The target is an acyltransferase from Haloferacales.

Target sequence: MGIIGPASILHVEGNFSIGDSYVNSHARILCGDEITIGDDVAIAWNVEILDDDRHEISIGGTTSEQTAPITIEDDVWIGHDVSIHKGVTIHEGSVVASDSVVTSDVPSNTLAAGTPAEVIRENVSWGGSE

Starting nanobody, numbered sequentially along the chain: QVQLQESGGGLVQAGGSLRLSCAASGTISSTDEIGWYRQAPGKEREFVATILDGDIKLYADSVKGRFTISRDNAKNTVYLQMNSLKPEDTAVYYCAVQNLATRGPDYWGQGTQVTVSS

The predicted pose of the binder on its target:
């Protein structure tokens, strides 16, 4: 059962799914085609997930060439103020550092960071704040 | 500029524990991360552990479950608790500061030697 935090915008004209995951406050999820979020995903505040490169809500948004699906696989951590662009797959066990812009896929069990995000560490595992 | 000083290294028998400290001085933003790397003789420096913004801990697979990273923000100090030490953990351990999202400059300490005898 997924939880989306307060003051978030969820605008769905396509197919949106989320497993047992948490999206913190002030998220912006704009789904014109397909956005899938798996299980045990932790997404910090103020994250933007858009499968459409127009950057605004569009009445009648469709599966056009300006959209491409986004997939966030299981056990992913996404830091605050991250922007995830259309067509990106963030693979299981990966970590996206805060303030990153993700324009390409993030491989499993890696840390990606930057604007644009690039893999900077491989063969890693993340844990909670404890 | 940031200055880093590692301490707590030494000689320990396999199965033992050590706690490393990294004291940071100079200007550090609240979003900079402080983490640990190590370099064994004849090998490249490798990542060990770091604390990400939001206090999320990231570990290399080789140390997960044995090492624990923690931070005392009031003292501007990061710790690495190393348990169940193995001879392959022998290395010079370095503390480093960087902002991963902006890819800003890396600052490195001078290192502290950890030697694990069998």
């Amino acid at each position: 059962m997924g939880i989306i935090g307060p003051a978030s915008i969820l605008h769905v004209e396509g197919n949106f799914s989320i497993g047992d995951s948490y999206v913190n406050s002030h998220a912006r999820i704009l789904c014109g085609d397909e956005i899938t979020i798996g299980d045990d995903v932790a997404i910090a505040w103020n994250v933007e997930i858009l499968d459409d490169d127009r950057h605004e809500i569009s009445i009648g948004g469709t599966t056009s060439e300006q959209t491409a699906p986004i997939t966030i696989e299981d056990d992913v951590w996404i830091g605050h103020d991250v922007s995830i662009h259309k067509g990106v797959t963030i693979h299981e066990g990966s970590v996206v550092a805060s303030d990153s812009v993700v324009t390409s896929d993030v491989p499993s069990n890696t840390l990606a960071a930057g604007t644009p995000a690039e893999v900077i560490r491989e063969n890693v595992s993340w844990g909670g704040s404890e | 500029q940031v200055q880093l000083q590692e301490s707590g290294g030494g000689l320990v028998q396999a199965g033992g524990s050590l706690r490393l400290s990294c004291a940071a001085s100079g200007t550090i933003s609240s979003t900079d991360e402080i983490g640990w790397y190590r370099q064994a003789p004849g090998k490249e420096r490798e990542f060990v552990a770091t604390i990400l913004d939001g206090d999320i801990k990231l570990y290399a697979d080789s140390v997960k479950g044995r090492f624990t990273i923690s931070r005392d923000n009031a003292k501007n100090t990061v710790y690495l608790q190393m348990n169940s030490l193995k001879p392959e953990d022998t290395a010079v351990y370095y503390c480093a500061v960087q902002n991963l999202a902006t890819r800003g400059p890396d600052y490195w300490g001078q290192g502290t030697q950890v030697t694990v005898s069998s």

All structures and effects described here are computed predictions, and none has been confirmed by experiment.

## Mutant 1: I56V

The binder's I56, in CDR2, rests against target W77 and W126. Shortening it to valine leaves predicted affinity about the same, and the starting sequence remains the working design. Valine reaches both tryptophans, so the extra carbon of isoleucine appears dispensable.

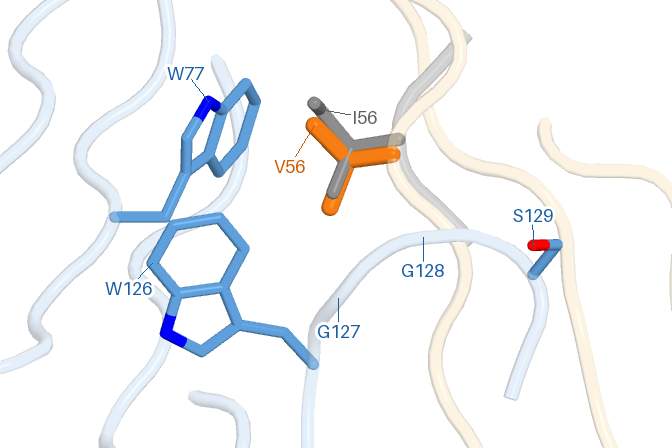
I56V near target W77 and W126, with the old side chain gray, the new one orange and target residues blue. Throughout, dashed lines are the polar contacts of just the one model drawn; the description keeps to bonds found in a majority of the models.

## Mutant 2: D55G/Q98I

D55 in CDR2 grazes target G128 and S129, while Q98 in CDR3 hydrogen-bonds to target R121. The pair finishes level in the prediction and is not kept. G55 forms a backbone hydrogen bond with target E130 and binder I56 gains contact with target S129, but I98 only brushes R121. Gains and losses may cancel.

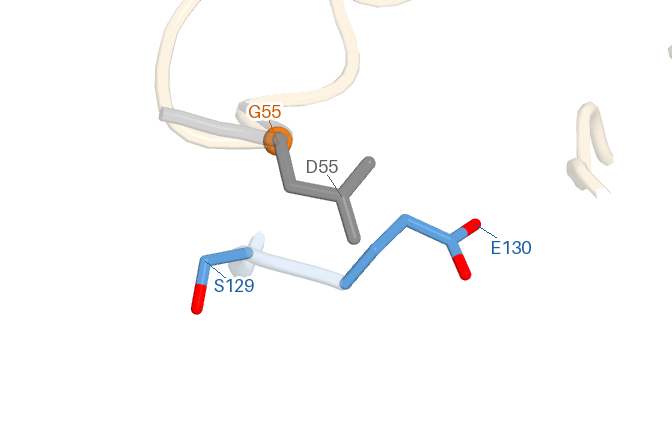
D55G beside target S129 and E130.

## Mutant 3: D106F

D106, in CDR3, has no stable contact with the target. With phenylalanine there, predicted affinity increases, and this mutant becomes the working design. F106 only skims target R121, but binder T31 now meets target D99 and binder R103 engages target A113, while binder L100 leaves target I120. The benefit may be indirect, through the way CDR3 settles.

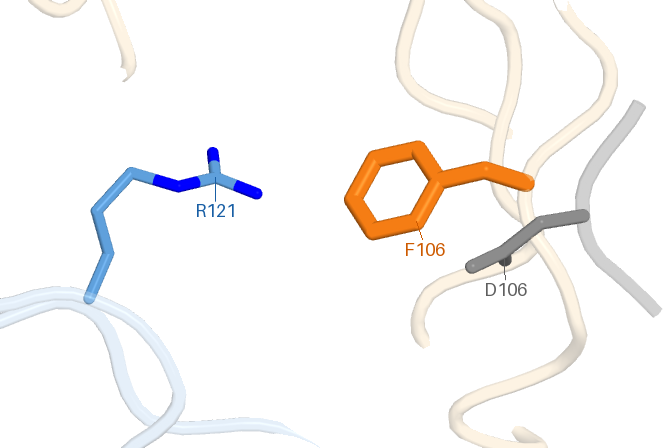
D106F near target R121.

## Mutant 4: E33W

E33, in CDR1, forms a salt bridge with target R121. The tryptophan mutant underperforms severely in silico and is discarded. The complex can no longer be modelled with confidence, so its contacts cannot be read. Losing the charge pair and adding a bulky ring are both plausible causes.

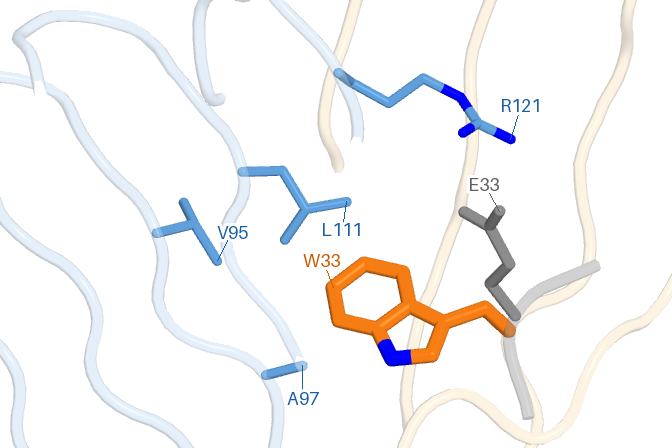
E33W among target V95, A97, L111 and R121.

## Mutant 5: T31A/L52K

T31 in CDR1 lies against target D99, and L52 in CDR2 lightly touches target W77, V95 and L111. Predicted binding is much weaker, and both mutations are dropped. A31 loses its contact, K52 only grazes target S98, and the hydrogen bond from binder D53 to target H80 disappears. Lysine probably suits this nonpolar patch poorly, although either mutation could be responsible.

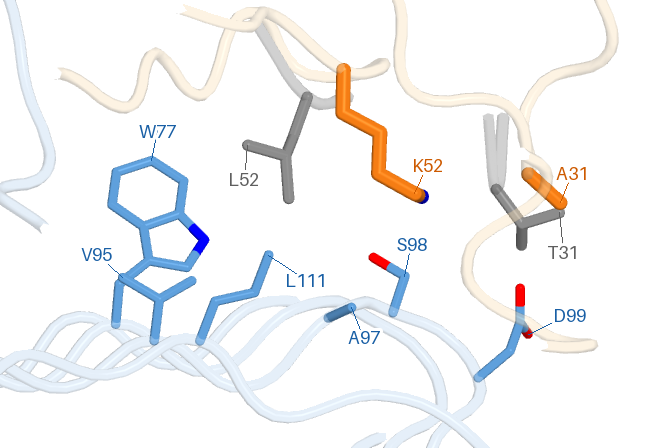
T31A/L52K with target W77, V95, D99 and L111.

## Mutant 6: F106Y

The binder's F106 sits at the edge of target R121. Adding a hydroxyl puts the mutant far behind in the prediction, so phenylalanine stays. Y106 has no lasting target contact, the salt bridge from binder E33 to R121 is lost, and binder T31 and L100 leave target D99 and A97. A small peripheral change seems able to unsettle distant contacts.

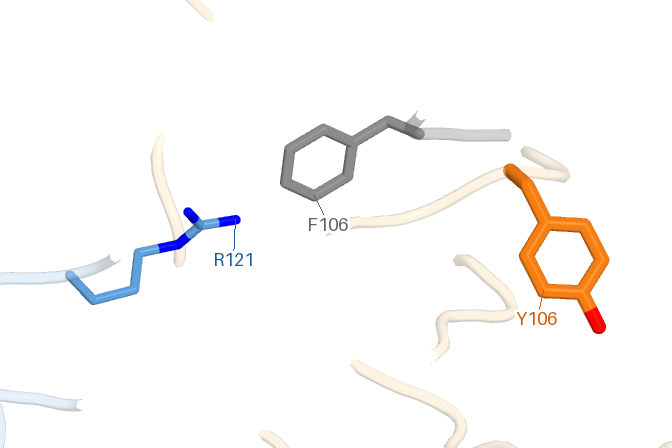
F106Y near target R121.

## Mutant 7: K57P

K57, in CDR2, makes a backbone-to-backbone hydrogen bond with target G127. The proline mutant outperforms the working design in silico and replaces it. P57 keeps that bond and also nestles against G127. Binder Q98 regains its bond to target R121, though binder T31 and L58 lose target D99 and V95. Proline restricts the backbone and may hold it in a shape suited to pairing.

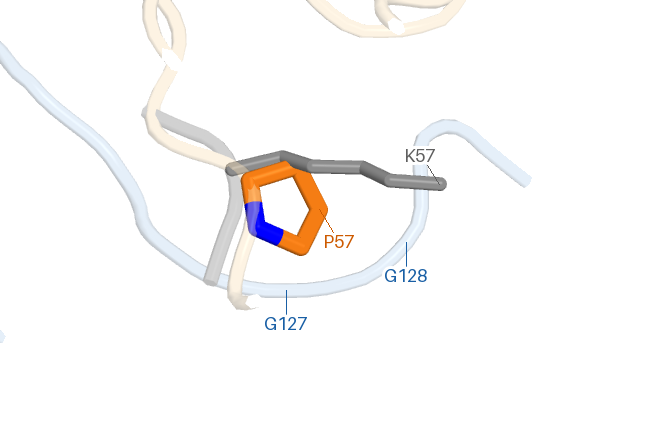
K57P beside target G127 and G128.

## Mutant 8: L100S

L100, in CDR3, leans on target A97. Predicted affinity decreases with serine, and leucine is retained. S100 makes only glancing contact with target A97, A113, G114 and I120, and binder D53 loses its bond to target H80. A small polar side chain probably covers this nonpolar surface less well.

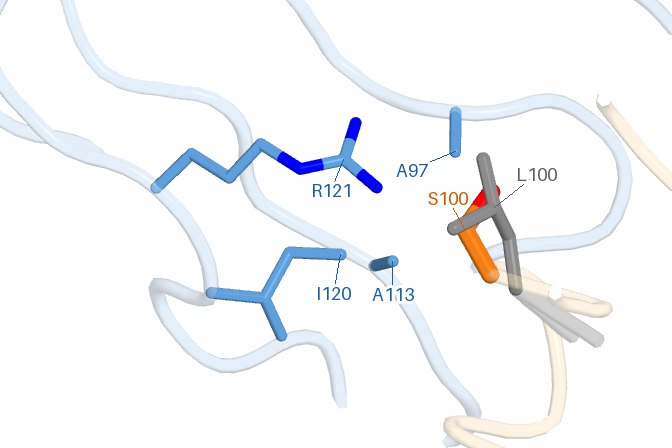
L100S with target A97, A113 and I120.

## Mutant 9: L52T

In the working design, binder L52 lies against target W77. Threonine makes predicted binding far weaker and is rejected. T52 has no steady partner, and binder D53, L58 and D61 lose contacts with target H80, V124 and N123, respectively. Leucine's length and nonpolar surface may help seat the whole of CDR2.

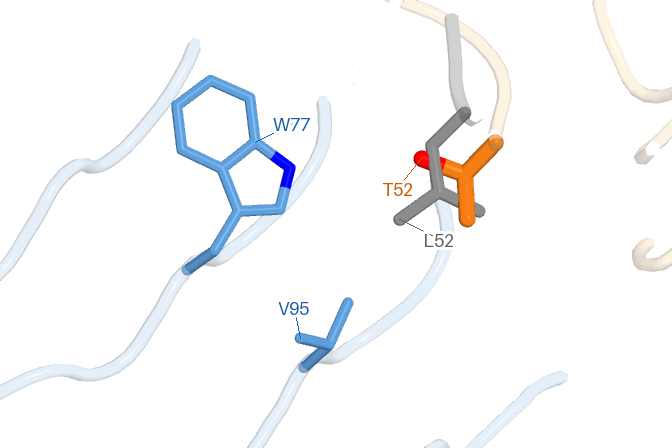
L52T near target W77 and V95.

## Mutant 10: L58V/R103M

L58 in CDR2 contacts target L111, V124 and W126. R103 in CDR3 forms a salt bridge with target E118 and hydrogen-bonds to the backbone of target A113 and P116. The double mutant comes out behind in the prediction and is set aside. V58 touches V95 and V124 but misses L111 and W126, while M103 lies along A113, G114 and I120 without arginine's polar bonds. Either loss could explain the decline.

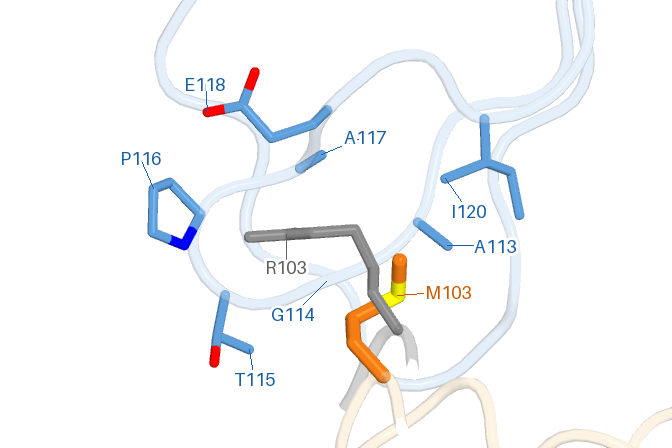
R103M with target A113, P116, E118 and I120.

## Mutant 11: Y59H/L100R

Y59 in CDR2 pairs its backbone with target S125, and binder L100 contacts target A97. Predicted affinity decreases sharply, so neither mutation is kept. H59 preserves the pairing, and R100 gains a salt bridge with target D99 and a hydrogen bond to the backbone of target S98. However, binder D53 and R103 lose their bonds to target H80 and P116. A new charge pair need not improve an interface, though the two mutations' effects cannot be separated.

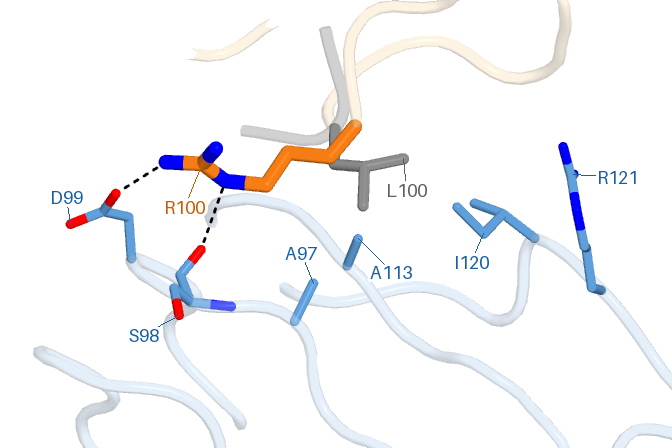
L100R with target A97, S98 and D99.

## Mutant 12: G54F/I56F

In CDR2, G54 has no regular target contact, while I56 rests on target W77 and W126. This mutant underperforms by a wide margin in silico, and the working design stands. F54 reaches target A44, W45 and H80, and F56 adds target V95, but binder L52 and P57 lose their packing against target W77 and G127. Together, the rings may crowd the loop.

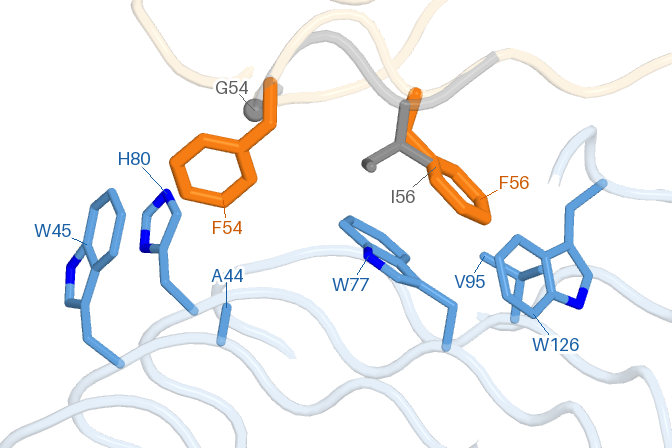
G54F/I56F with target W45, W77, H80, V95 and W126.

## Mutant 13: L58M

The binder's L58 sits among target L111, V124 and W126. Predicted binding is essentially unchanged with methionine, and leucine stays. M58 keeps those partners and adds target V95 and R121, while binder D53 and Q98 lose their hydrogen bonds to target H80 and R121. The site appears to accept another long nonpolar side chain.

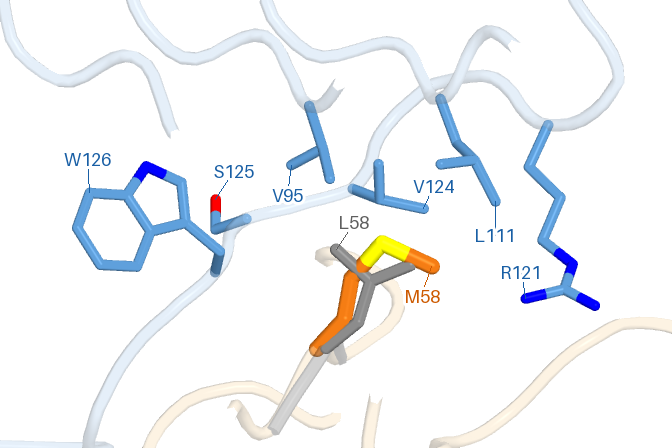
L58M among target V95, L111, V124 and W126.

## Mutant 14: A101S

A101, in CDR3, brushes target D99, G114 and T115. The serine mutant ties in the prediction and is not carried forward. Its contacts are equally faint, suggesting that the hydroxyl finds no useful partner.

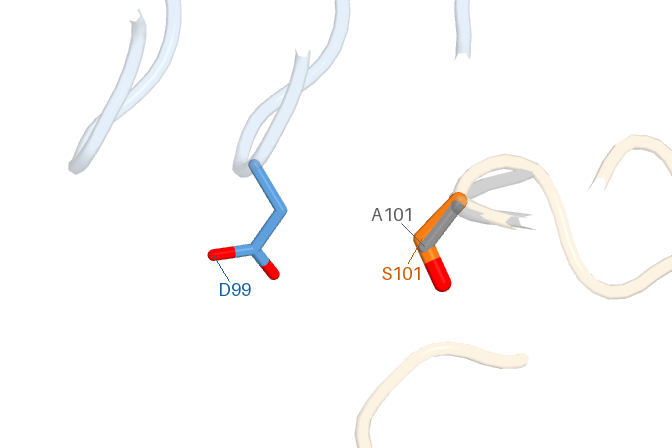
A101S near target D99.

## Mutant 15: G54F/Q98R

Binder G54 has no steady partner, and binder Q98 hydrogen-bonds to target R121. The pair comes out ahead in the prediction and becomes the working design. The new residues' contacts do not explain this: F54 makes no stable target contact, and R98 sits near the like-charged R121. In CDR1, however, S30 now hydrogen-bonds to target H80, which binder D53 releases, and T31 returns to target D99. A loop adjustment may be responsible, but neither mutation can be credited alone.

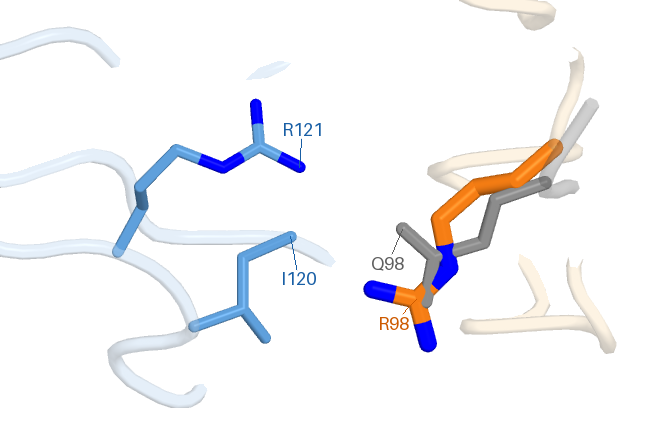
Q98R beside target I120 and R121.

## Mutant 16: L52F

Binder L52 still rests on target W77. With phenylalanine, predicted binding is weaker, and the mutation is dropped. F52 contacts W77 and V95, and binder D53 gains a hydrogen bond to W77, so the contacts alone do not account for the decline. The rigid ring may fit less comfortably than leucine.

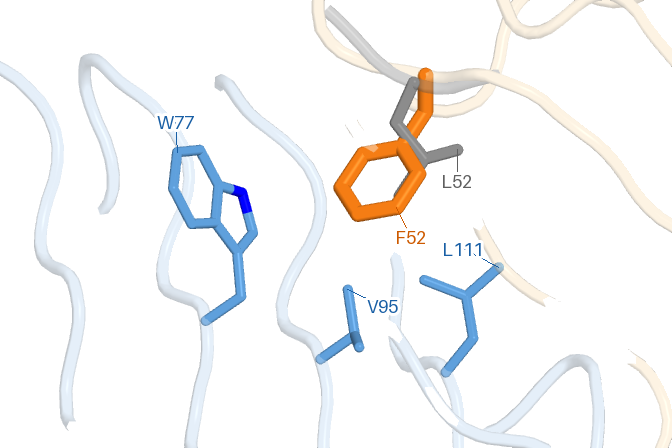
L52F with target W77, V95 and L111.

## The resulting design

The best design carries G54F/K57P/Q98R/D106F. Its interface is modelled with confidence, and its predicted binding is far stronger than that of the starting nanobody.

Final sequence: QVQLQESGGGLVQAGGSLRLSCAASGTISSTDEIGWYRQAPGKEREFVATILDFDIPLYADSVKGRFTISRDNAKNTVYLQMNSLKPEDTAVYYCAVRNLATRGPFYWGQGTQVTVSS

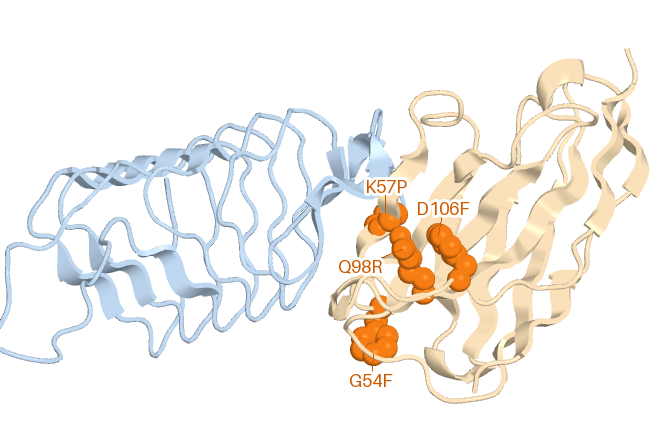
The final complex, with the target pale blue, the binder pale orange and side chains that differ from the start as orange spheres.

## What the target wants

The predictions favor nonpolar side chains against target W77, V95, L111, V124 and W126: leucine at binder position 52, isoleucine or valine at 56, and leucine or methionine at 58. Leucine is also preferred at 100, facing target A97. Binder P57, Y59 and D61 pair their backbones with target G127, S125 and N123, with proline favored over lysine at 57.

Around target R121, the predictions favor keeping binder E33 as the acidic partner, supported by Y37 and F47. Binder R103 supplies the charge for target E118, although it is never mutated alone. Phenylalanine is preferred at 106 despite little direct contact, and F54 and R98 are supported only as a pair.

The changes to avoid are tryptophan at 33, threonine or phenylalanine at 52, serine at 100 and tyrosine at 106, along with the pairs T31A/L52K, L58V/R103M, Y59H/L100R and G54F/I56F. Added contacts alone do not reliably raise predicted affinity, especially when established ones are lost.